Biochemist: The target is a minor tail protein from an unclassified Caudoviricetes virus, possibly just one domain of it.

Target sequence: MTIAAQKATELLDALHLNHLLDTRAAVYASIEDLRDHARHEVEVMLPTLKAEIKRIGAALEDARSRGLNHGDVIYDELVRAIREVNHARAHNRQRIKELAEDQAINKAALAELNREISYFEAESLLDEVEKIITYH

Starting nanobody, numbered sequentially: QVQLVESGGGLVRPGGSLRLSCAASGSIFRYLPMGWYRQAPGKQRELVARIYNGGSTYYADSVKGRFTISRDNAKNAVYLQMNSLKPEDTAVYYCNASGSQRGGYEYWGQGTQVTVSS

This is the structural model for those sequences.
């Protein structure tokens, strides 16, 4: 192997490791983005929807206690409102699940990248040992 | 090396539809969220839609309910289905692959023109 070929191989190895390190940084950023989105769904959207279902439910119980039923405008509007909030709750639950699954995928990608980086670090150590053996 | 190539732009009347495609090459595609940005004349580039590698999506408020982003990992492709198009959607649309909104490690396509006009 010529000196020029050996230097080209070393440069390509360094560029590949730098690419892996940059990719790992991007995956860390994705994990942070997904966490922030999940926090919003859990800390903002979920309590908001819970409070709304409680308010509408209480209003519906009150309407029933006053003898209102299907066919009464106020009763029918409350039934529609609670149905709409329940749809929003289902959407919120599905989104939380999807974000958690995506977070798990990104954490698995991070673990894979860490193993690849560790392989290059171990390979670099073995190359240094080979140089030592060659000189002695 | 990652390359992003957009297609599917064109001229369409208000209320029409277009489907943008972005073909990605390179191993990094499996790790990065993908997205579509747009830039109208005289305006800053803005995020339109983003999709993470696990399928989570995000949309700008101005396009929610009208645009749908999707990805096909087997084809290394990302799509933007644009329905109910308005004149204000007129812009150059760019495909992007990036793990950070801070613009750290990212890749951009060359852009495809979308014009919504009568």
């Amino acid at each position: 192997m010529t000196i020029a070929a050996q230097k080209a191989t070393e440069l390509l190895d360094a560029l590949h490791l730098n690419h892996l390190l940059d990719t790992r940084a991007a995956v860390y950023a994705s994990i942070e983005d997904l966490r922030d989105h999940a926090r919003h769904e859990v800390e903002v959207m979920l309590p908001t929807l819970k409070a709304e279902i409680k308010r509408i439910g209480a209003a519906l119980e009150d309407a029933r206690s006053r003898g209102l039923n299907h066919g009464d405008v106020i009763y029918d509007e409350l039934v529609r409102a609670i149905r709409e909030v329940n749809h929003a709750r289902a959407h919120n639950r599905q989104r939380i699940k999807e974000l958690a699954e995506d977070q798990a995928i990104n954490k698995a990608a991070l673990a894979e990248l860490n193993r690849e980086i560790s392989y290059f670090e171990a390979e670099s150590l073995l190359d240094e040992v080979e140089k030592i053996i060659t000189y002695h | 090396q990652v390359q992003l190539v957009e297609s599917g732009g064109g001229l369409v009347r208000p209320g029409g539809s277009l489907r943008l495609s972005c073909a990605a090459s390179g191993s990094i595609f499996r790790y990065l969220p993908m997205g579509w940005y747009r830039q109208a004349p005289g305006k800053q580039r803005e995020l339109v839609a983003r999709i993470y590698n696990g399928g989570s999506t995000y949309y700008a408020d101005s396009v929610k309910g009208r645009f749908t982003i999707s990805r096909d990992n087997a084809k290394n492709a990302v799509y933007l289905q644009m329905n109910s198009l308005k004149p204000e959607d007129t812009a150059v649309y760019y495909c992007n692959a990036s793990g950070s909104q801070r613009g750290g490690y990212e890749y951009w396509g060359q852009g495809t023109q979308v014009t919504v006009s009568s």

Structural biologist: All structures and mutation effects here are inferred from computed predictions, not measured.

Biochemist: The first candidate is Tyr31→Phe + Tyr52→Asp + Tyr58→Arg. In the binder's CDR1, Tyr31 rests on target Thr23, Val27, Ala109 and Leu113. In CDR2, Tyr52 lies against target Ser30, Asp33 and Leu34, hydrogen-bonding to Asp33, while Tyr58 meets His37. Is this predicted to be a better binder?

Structural biologist: No, a far worse one, with no reliable placement on the target. An aspartate beside target Asp33 may be repelled, but the three mutations can't be judged separately.

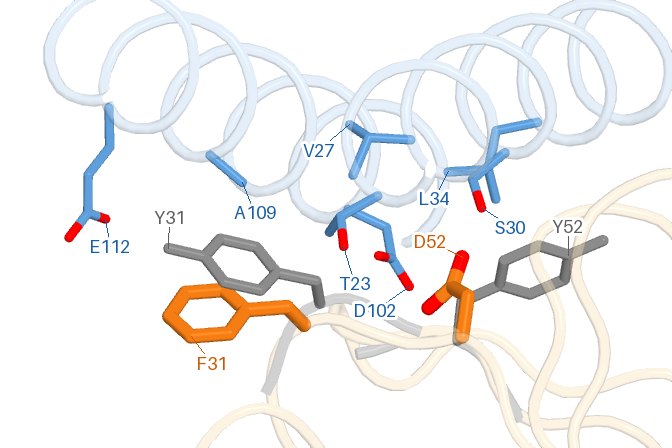
Tyr31→Phe and Tyr52→Asp laid onto the earlier pose near target Thr23, Val27, Ser30 and Leu34, with old side chains gray, new ones orange and target residues blue. Only one of the repeated predictions is pictured each time, with dashes for its possible hydrogen bonds; some don't hold up in repeat predictions, and the text doesn't count them.

Biochemist: Binder Ser56, in CDR2, sits against target Asp102, hydrogen-bonding through both backbone and side chain. Where does Ser56→Thr stand relative to the starting design?

Structural biologist: Ahead in predicted binding, so it becomes the working design. The Asp102 contacts persist, and binder Pro33 replaces Tyr52 against target Ser30. Threonine keeps the hydroxyl, and its extra methyl may steady the loop.

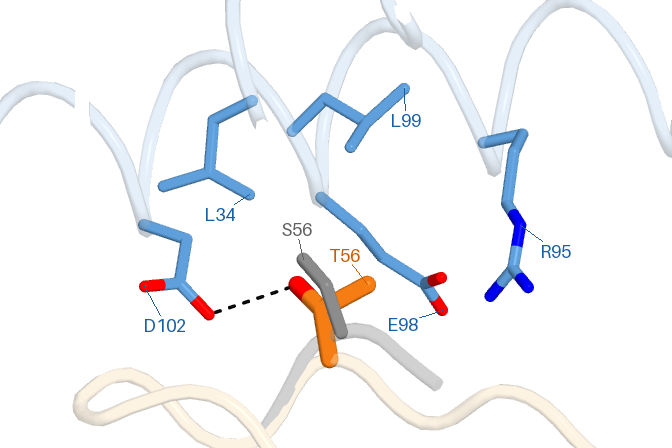
Ser56→Thr among target Leu34, Leu99 and Asp102.

Biochemist: Binder Tyr52 now contacts target Asp33, Leu34 and His37, hydrogen-bonding to the aspartate and histidine, and Gly55's backbone bonds to target Asp102. Does Tyr52→Asn + Gly55→Ala help or harm?

Structural biologist: It harms predicted binding severely and leaves the pose uncertain. Losing the ring or stiffening the turn could each be responsible.

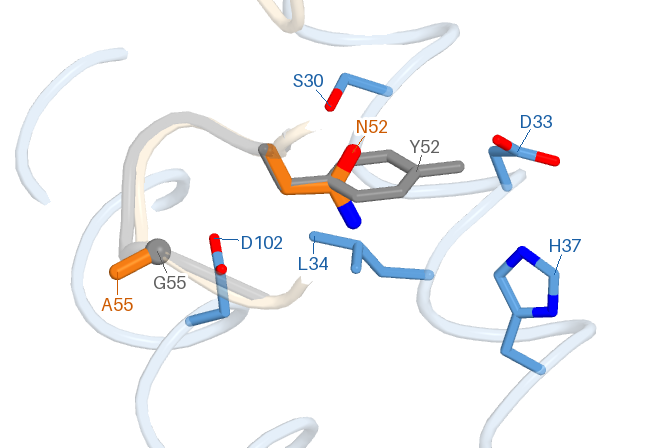
Tyr52→Asn and Gly55→Ala laid onto the earlier pose beside target Asp33, Leu34, His37 and Asp102.

Biochemist: Take Pro33→Ser + Thr56→Ile + Tyr58→Glu. These binder residues touch, respectively, target Ser30, Asp102, and His37 with Arg95. I need something at least as good as the working design. Does this clear the bar?

Structural biologist: No, it is predicted to fall far short, without a dependable pose. Isoleucine lacks the hydroxyl for Asp102 and glutamate lacks a ring for His37, though either explanation is conjecture when three residues change.

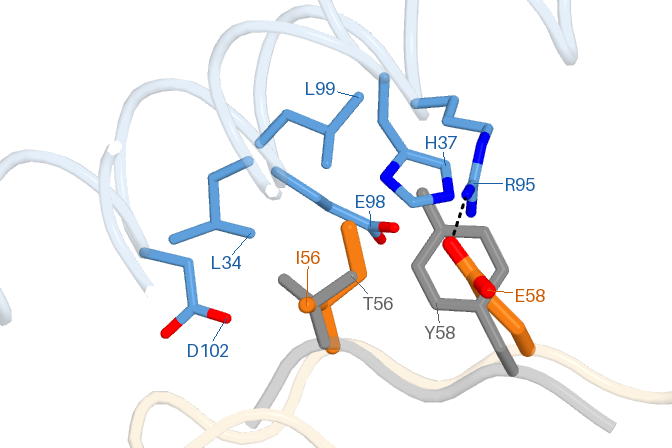
Thr56→Ile and Tyr58→Glu near target His37, Arg95 and Asp102.

Biochemist: Binder Tyr58 leans on target His37 and Arg95, and Tyr105, in CDR3, on target Asp22. Does Tyr58→Gly + Tyr105→Arg make a better binder?

Structural biologist: No, the prediction is much worse, and the binder shifts. Gly58 only grazes target Leu12, and Arg105 finds no lasting partner. Removing two rings may cost too much contact surface, but this pair can't show which matters.

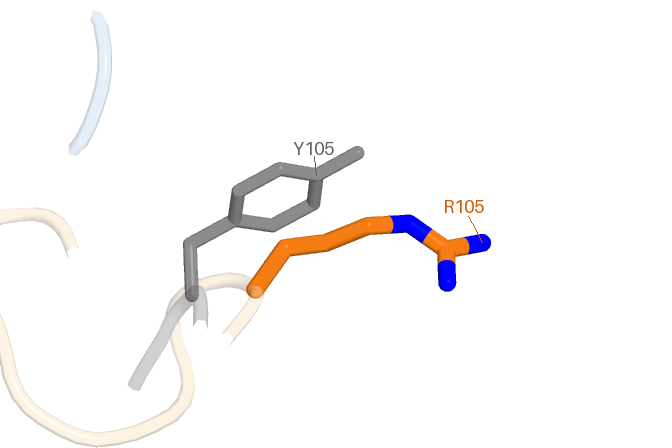
Tyr105→Arg, with the old binder laid onto the new pose and no target residue close enough to draw.

Biochemist: And Tyr52→Asn alone, replacing the ring against target Asp33, Leu34 and His37? Where does that stand?

Structural biologist: Far behind the working design in the model, with no trustworthy pose, so this mutation is damaging even without Gly55→Ala. Asparagine can form hydrogen bonds, but is probably too short to reach the same partners or cover Leu34.

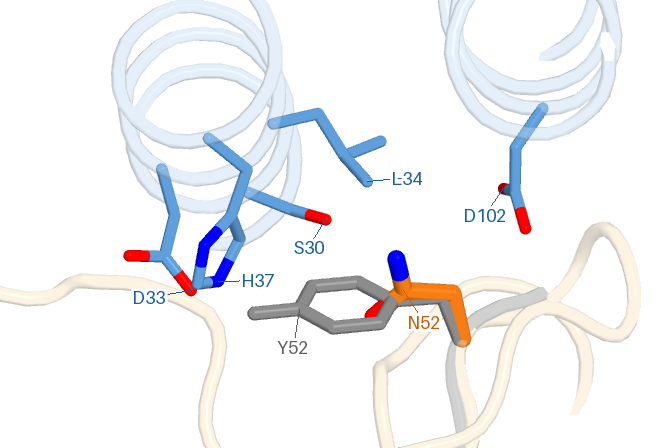
Tyr52→Asn laid onto the earlier pose beside target Asp33, Leu34 and His37.

Biochemist: Binder Ile28, in CDR1, contacts target Thr23, while Asn53, in CDR2, just brushes Asp102, Ile105 and Asn106. Does Ile28→Leu + Asn53→Tyr help or harm?

Structural biologist: It helps predicted binding, and both mutations enter the working design. Leu28 reaches target His19 and Leu20 as well as Thr23, and Tyr53 settles against Ile105, Asn106 and Ala109. Both plausibly bury more nonpolar surface, so neither gets sole credit.

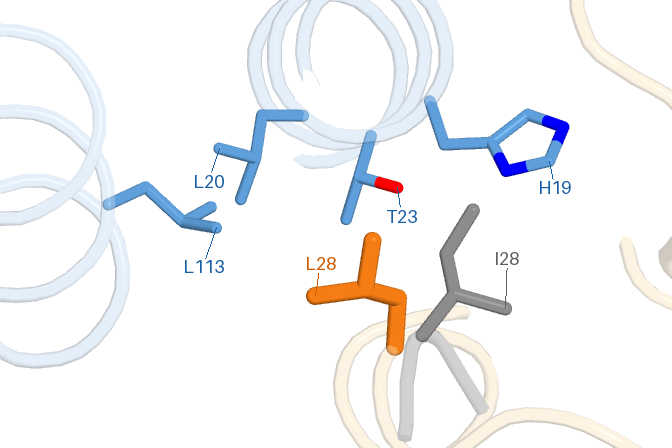
Ile28→Leu among target His19, Leu20, Thr23 and Leu113.

Biochemist: Now Arg30→Lys + Tyr53→Ala + Gln101→Gly. Binder Arg30 has no consistent partner, Tyr53 has those new contacts, and Gln101, in CDR3, hydrogen-bonds to target His37. Does this at least match the working design?

Structural biologist: Yes, it is predicted to surpass it, and all three carry forward. Lys30 and Gly101 make no persistent contact, and Ala53 only skims target Asp102 and Asn106. Elsewhere, binder Leu32 gains target Thr23, and binder Arg102 gains Glu32. Glycine might let CDR3 settle differently, but no mutation is isolated. The ring at 53 appears dispensable here.

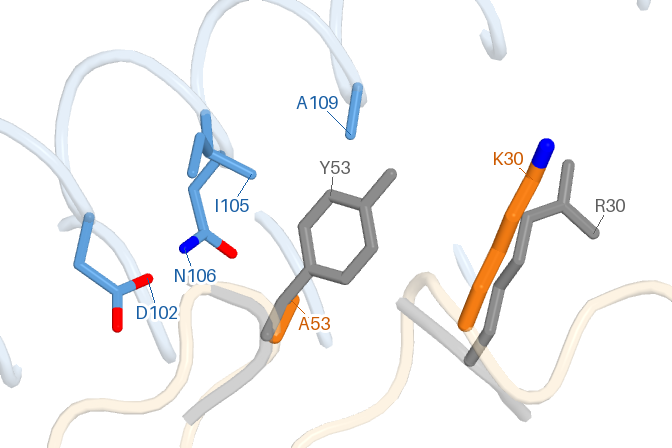
Tyr53→Ala and Arg30→Lys, with target Asp102, Ile105, Asn106 and Ala109.

Biochemist: Binder Ala53 has only that light contact with target Asp102 and Asn106. Does Ala53→Pro improve the binder?

Structural biologist: No, it is predicted to be worse. Proline does sit against Asn106, so the contacts don't explain the loss. Its restricted backbone may suit this turn poorly.

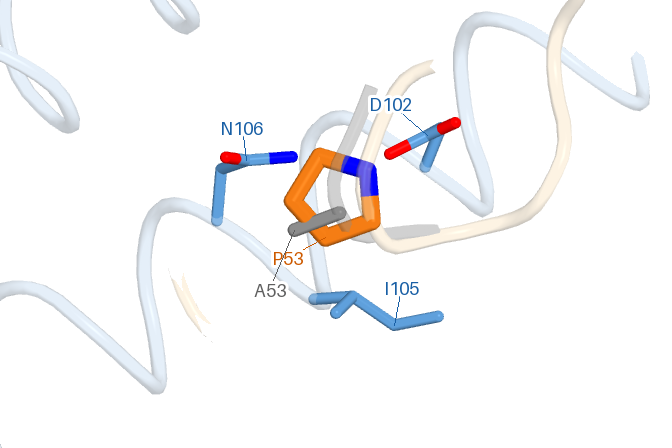
Ala53→Pro beside target Asp102, Ile105 and Asn106.

Biochemist: Binder Arg102, in CDR3, lies along target Glu32 and Asp33, hydrogen-bonds to Glu32's backbone, and forms salt bridges with Asp33 and Asp36. Where does Arg102→Phe stand?

Structural biologist: Behind the working design in predicted binding. Phenylalanine holds no regular contact, although binder Tyr105 gains one with target Asp22. This acidic patch likely favors a positive charge and hydrogen-bond donors, and phenylalanine offers neither.

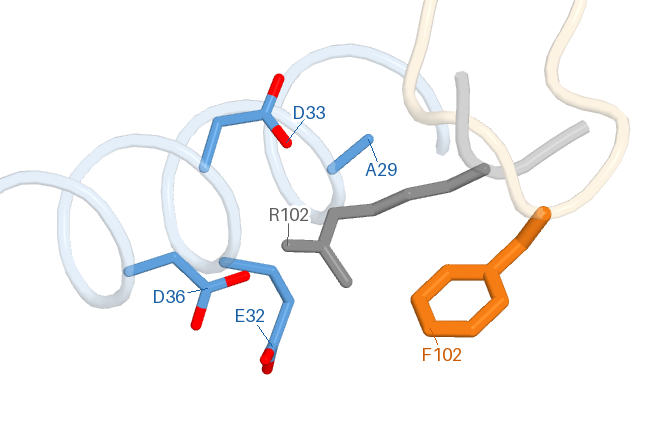
Arg102→Phe near target Glu32, Asp33 and Asp36.

Biochemist: Binder Tyr58 rests on target His37 and Arg95, now hydrogen-bonding to the arginine, and Tyr107, in CDR3, grazes His19 and Asp22. Does Tyr58→Phe + Tyr107→Asn help or harm?

Structural biologist: Neither, really, in the prediction, so the working design stays. Phe58 keeps His37 but loses Arg95, and Asn107 has no stable partner. Binder Pro33 gains target Ala26, while Tyr52 loses His37 and Arg102 loses its packing against Glu32. The ring at 58 may matter more than its hydroxyl.

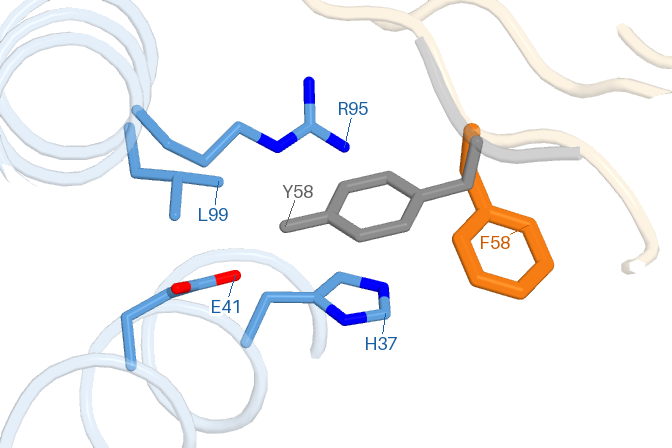
Tyr58→Phe near target His37, Glu41, Arg95 and Leu99.

Biochemist: Binder Leu28 contacts target His19, Leu20 and Thr23. Tyr31 contacts Thr23, Ala109 and Leu113, and hydrogen-bonds to Glu112. Is Leu28→Phe + Tyr31→Ser at least as good as the working design?

Structural biologist: No, it falls far short in the model and adopts another pose, with Phe28 brushing target Leu126 and Ser31 against Tyr119. Extra bulk at 28, the missing ring at 31, or both could spoil CDR1's fit.

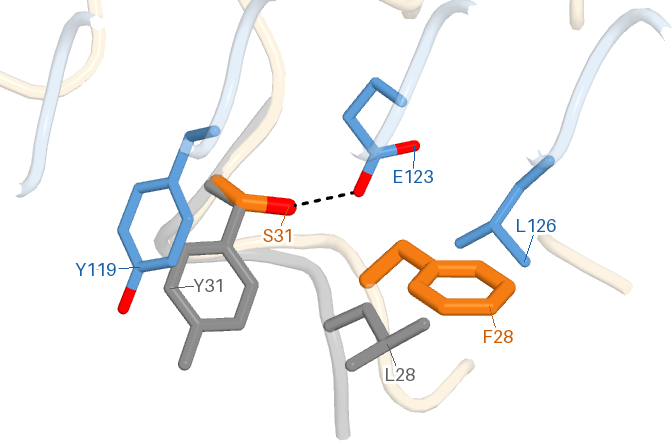
Tyr31→Ser and Leu28→Phe near target Tyr119, Glu123 and Leu126, with the old binder laid onto the new pose.

Biochemist: The backbone of binder Gly54, in CDR2, hydrogen-bonds to target Asp102. Does Gly54→Arg make a better binder?

Structural biologist: No, a much worse one by prediction, and its placement is unreliable. Despite the complementary charge nearby, the turn probably needs glycine's small size or backbone freedom.

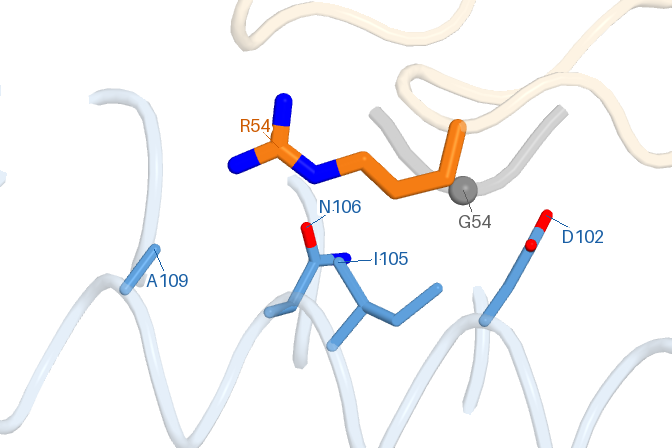
Gly54→Arg near target Asp102, Ile105, Asn106 and Ala109.

Biochemist: Where does Gly54→Pro stand, replacing that same partner of target Asp102?

Structural biologist: Far behind in predicted binding, also without a credible pose. Proline has no backbone NH to donate. Since arginine has one and fares badly too, crowding or turn geometry is the likelier shared cause.

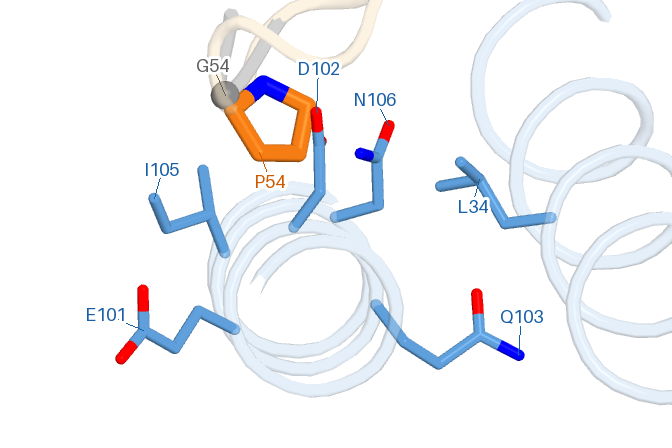
Gly54→Pro laid onto the earlier pose near target Asp102, Ile105 and Asn106.

Biochemist: Binder Tyr105 now makes only glancing contact with target Asp22. Does Tyr105→Arg alone help or harm?

Structural biologist: Neither; predicted binding is about level, so it isn't adopted. Arginine lies against Asp22 and forms a salt bridge, perhaps too exposed to water to add much. That points to Tyr58→Gly as the trouble in the earlier pair, though the background has since changed.

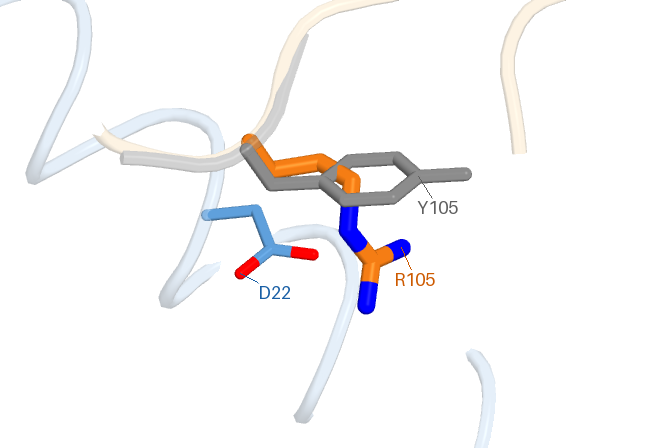
Tyr105→Arg beside target Asp22.

Biochemist: Which design is best overall?

Structural biologist: The one carrying Ile28→Leu + Arg30→Lys + Asn53→Ala + Ser56→Thr + Gln101→Gly. It is predicted to bind far better than the start, with a confidently modelled interface.

Final sequence: QVQLVESGGGLVRPGGSLRLSCAASGSLFKYLPMGWYRQAPGKQRELVARIYAGGTTYYADSVKGRFTISRDNAKNAVYLQMNSLKPEDTAVYYCNASGSGRGGYEYWGQGTQVTVSS

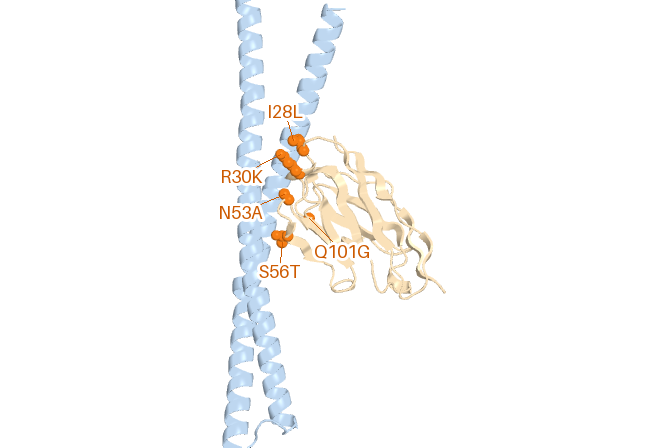
The final complex, with the target pale blue, the binder pale orange and side chains that differ from the start as orange spheres.

Biochemist: What does this target want from a binder?

Structural biologist: The predictions favor a close fit of CDR2 against its helices. That means tyrosine at binder position 52 for target Asp33, Leu34 and His37, and a ring at 58 against His37. Gly54, Gly55 and Thr56 hydrogen-bond to target Asp102, with threonine preferred over serine, while Thr57's backbone bonds to target Arg95. In CDR1, the favored arrangement has Leu28, Tyr31 and Leu32 around target Thr23, though none is tested alone. In CDR3, arginine at 102 suits target Glu32, Asp33 and Asp36, while 105 accepts tyrosine or arginine.

The predictions argue against shortening Tyr52, putting arginine or proline at 54 or proline at 53, and trading Arg102 for a hydrophobic ring. Removing the rings at 31 or 58 also looks risky, although that evidence comes only from combined mutations.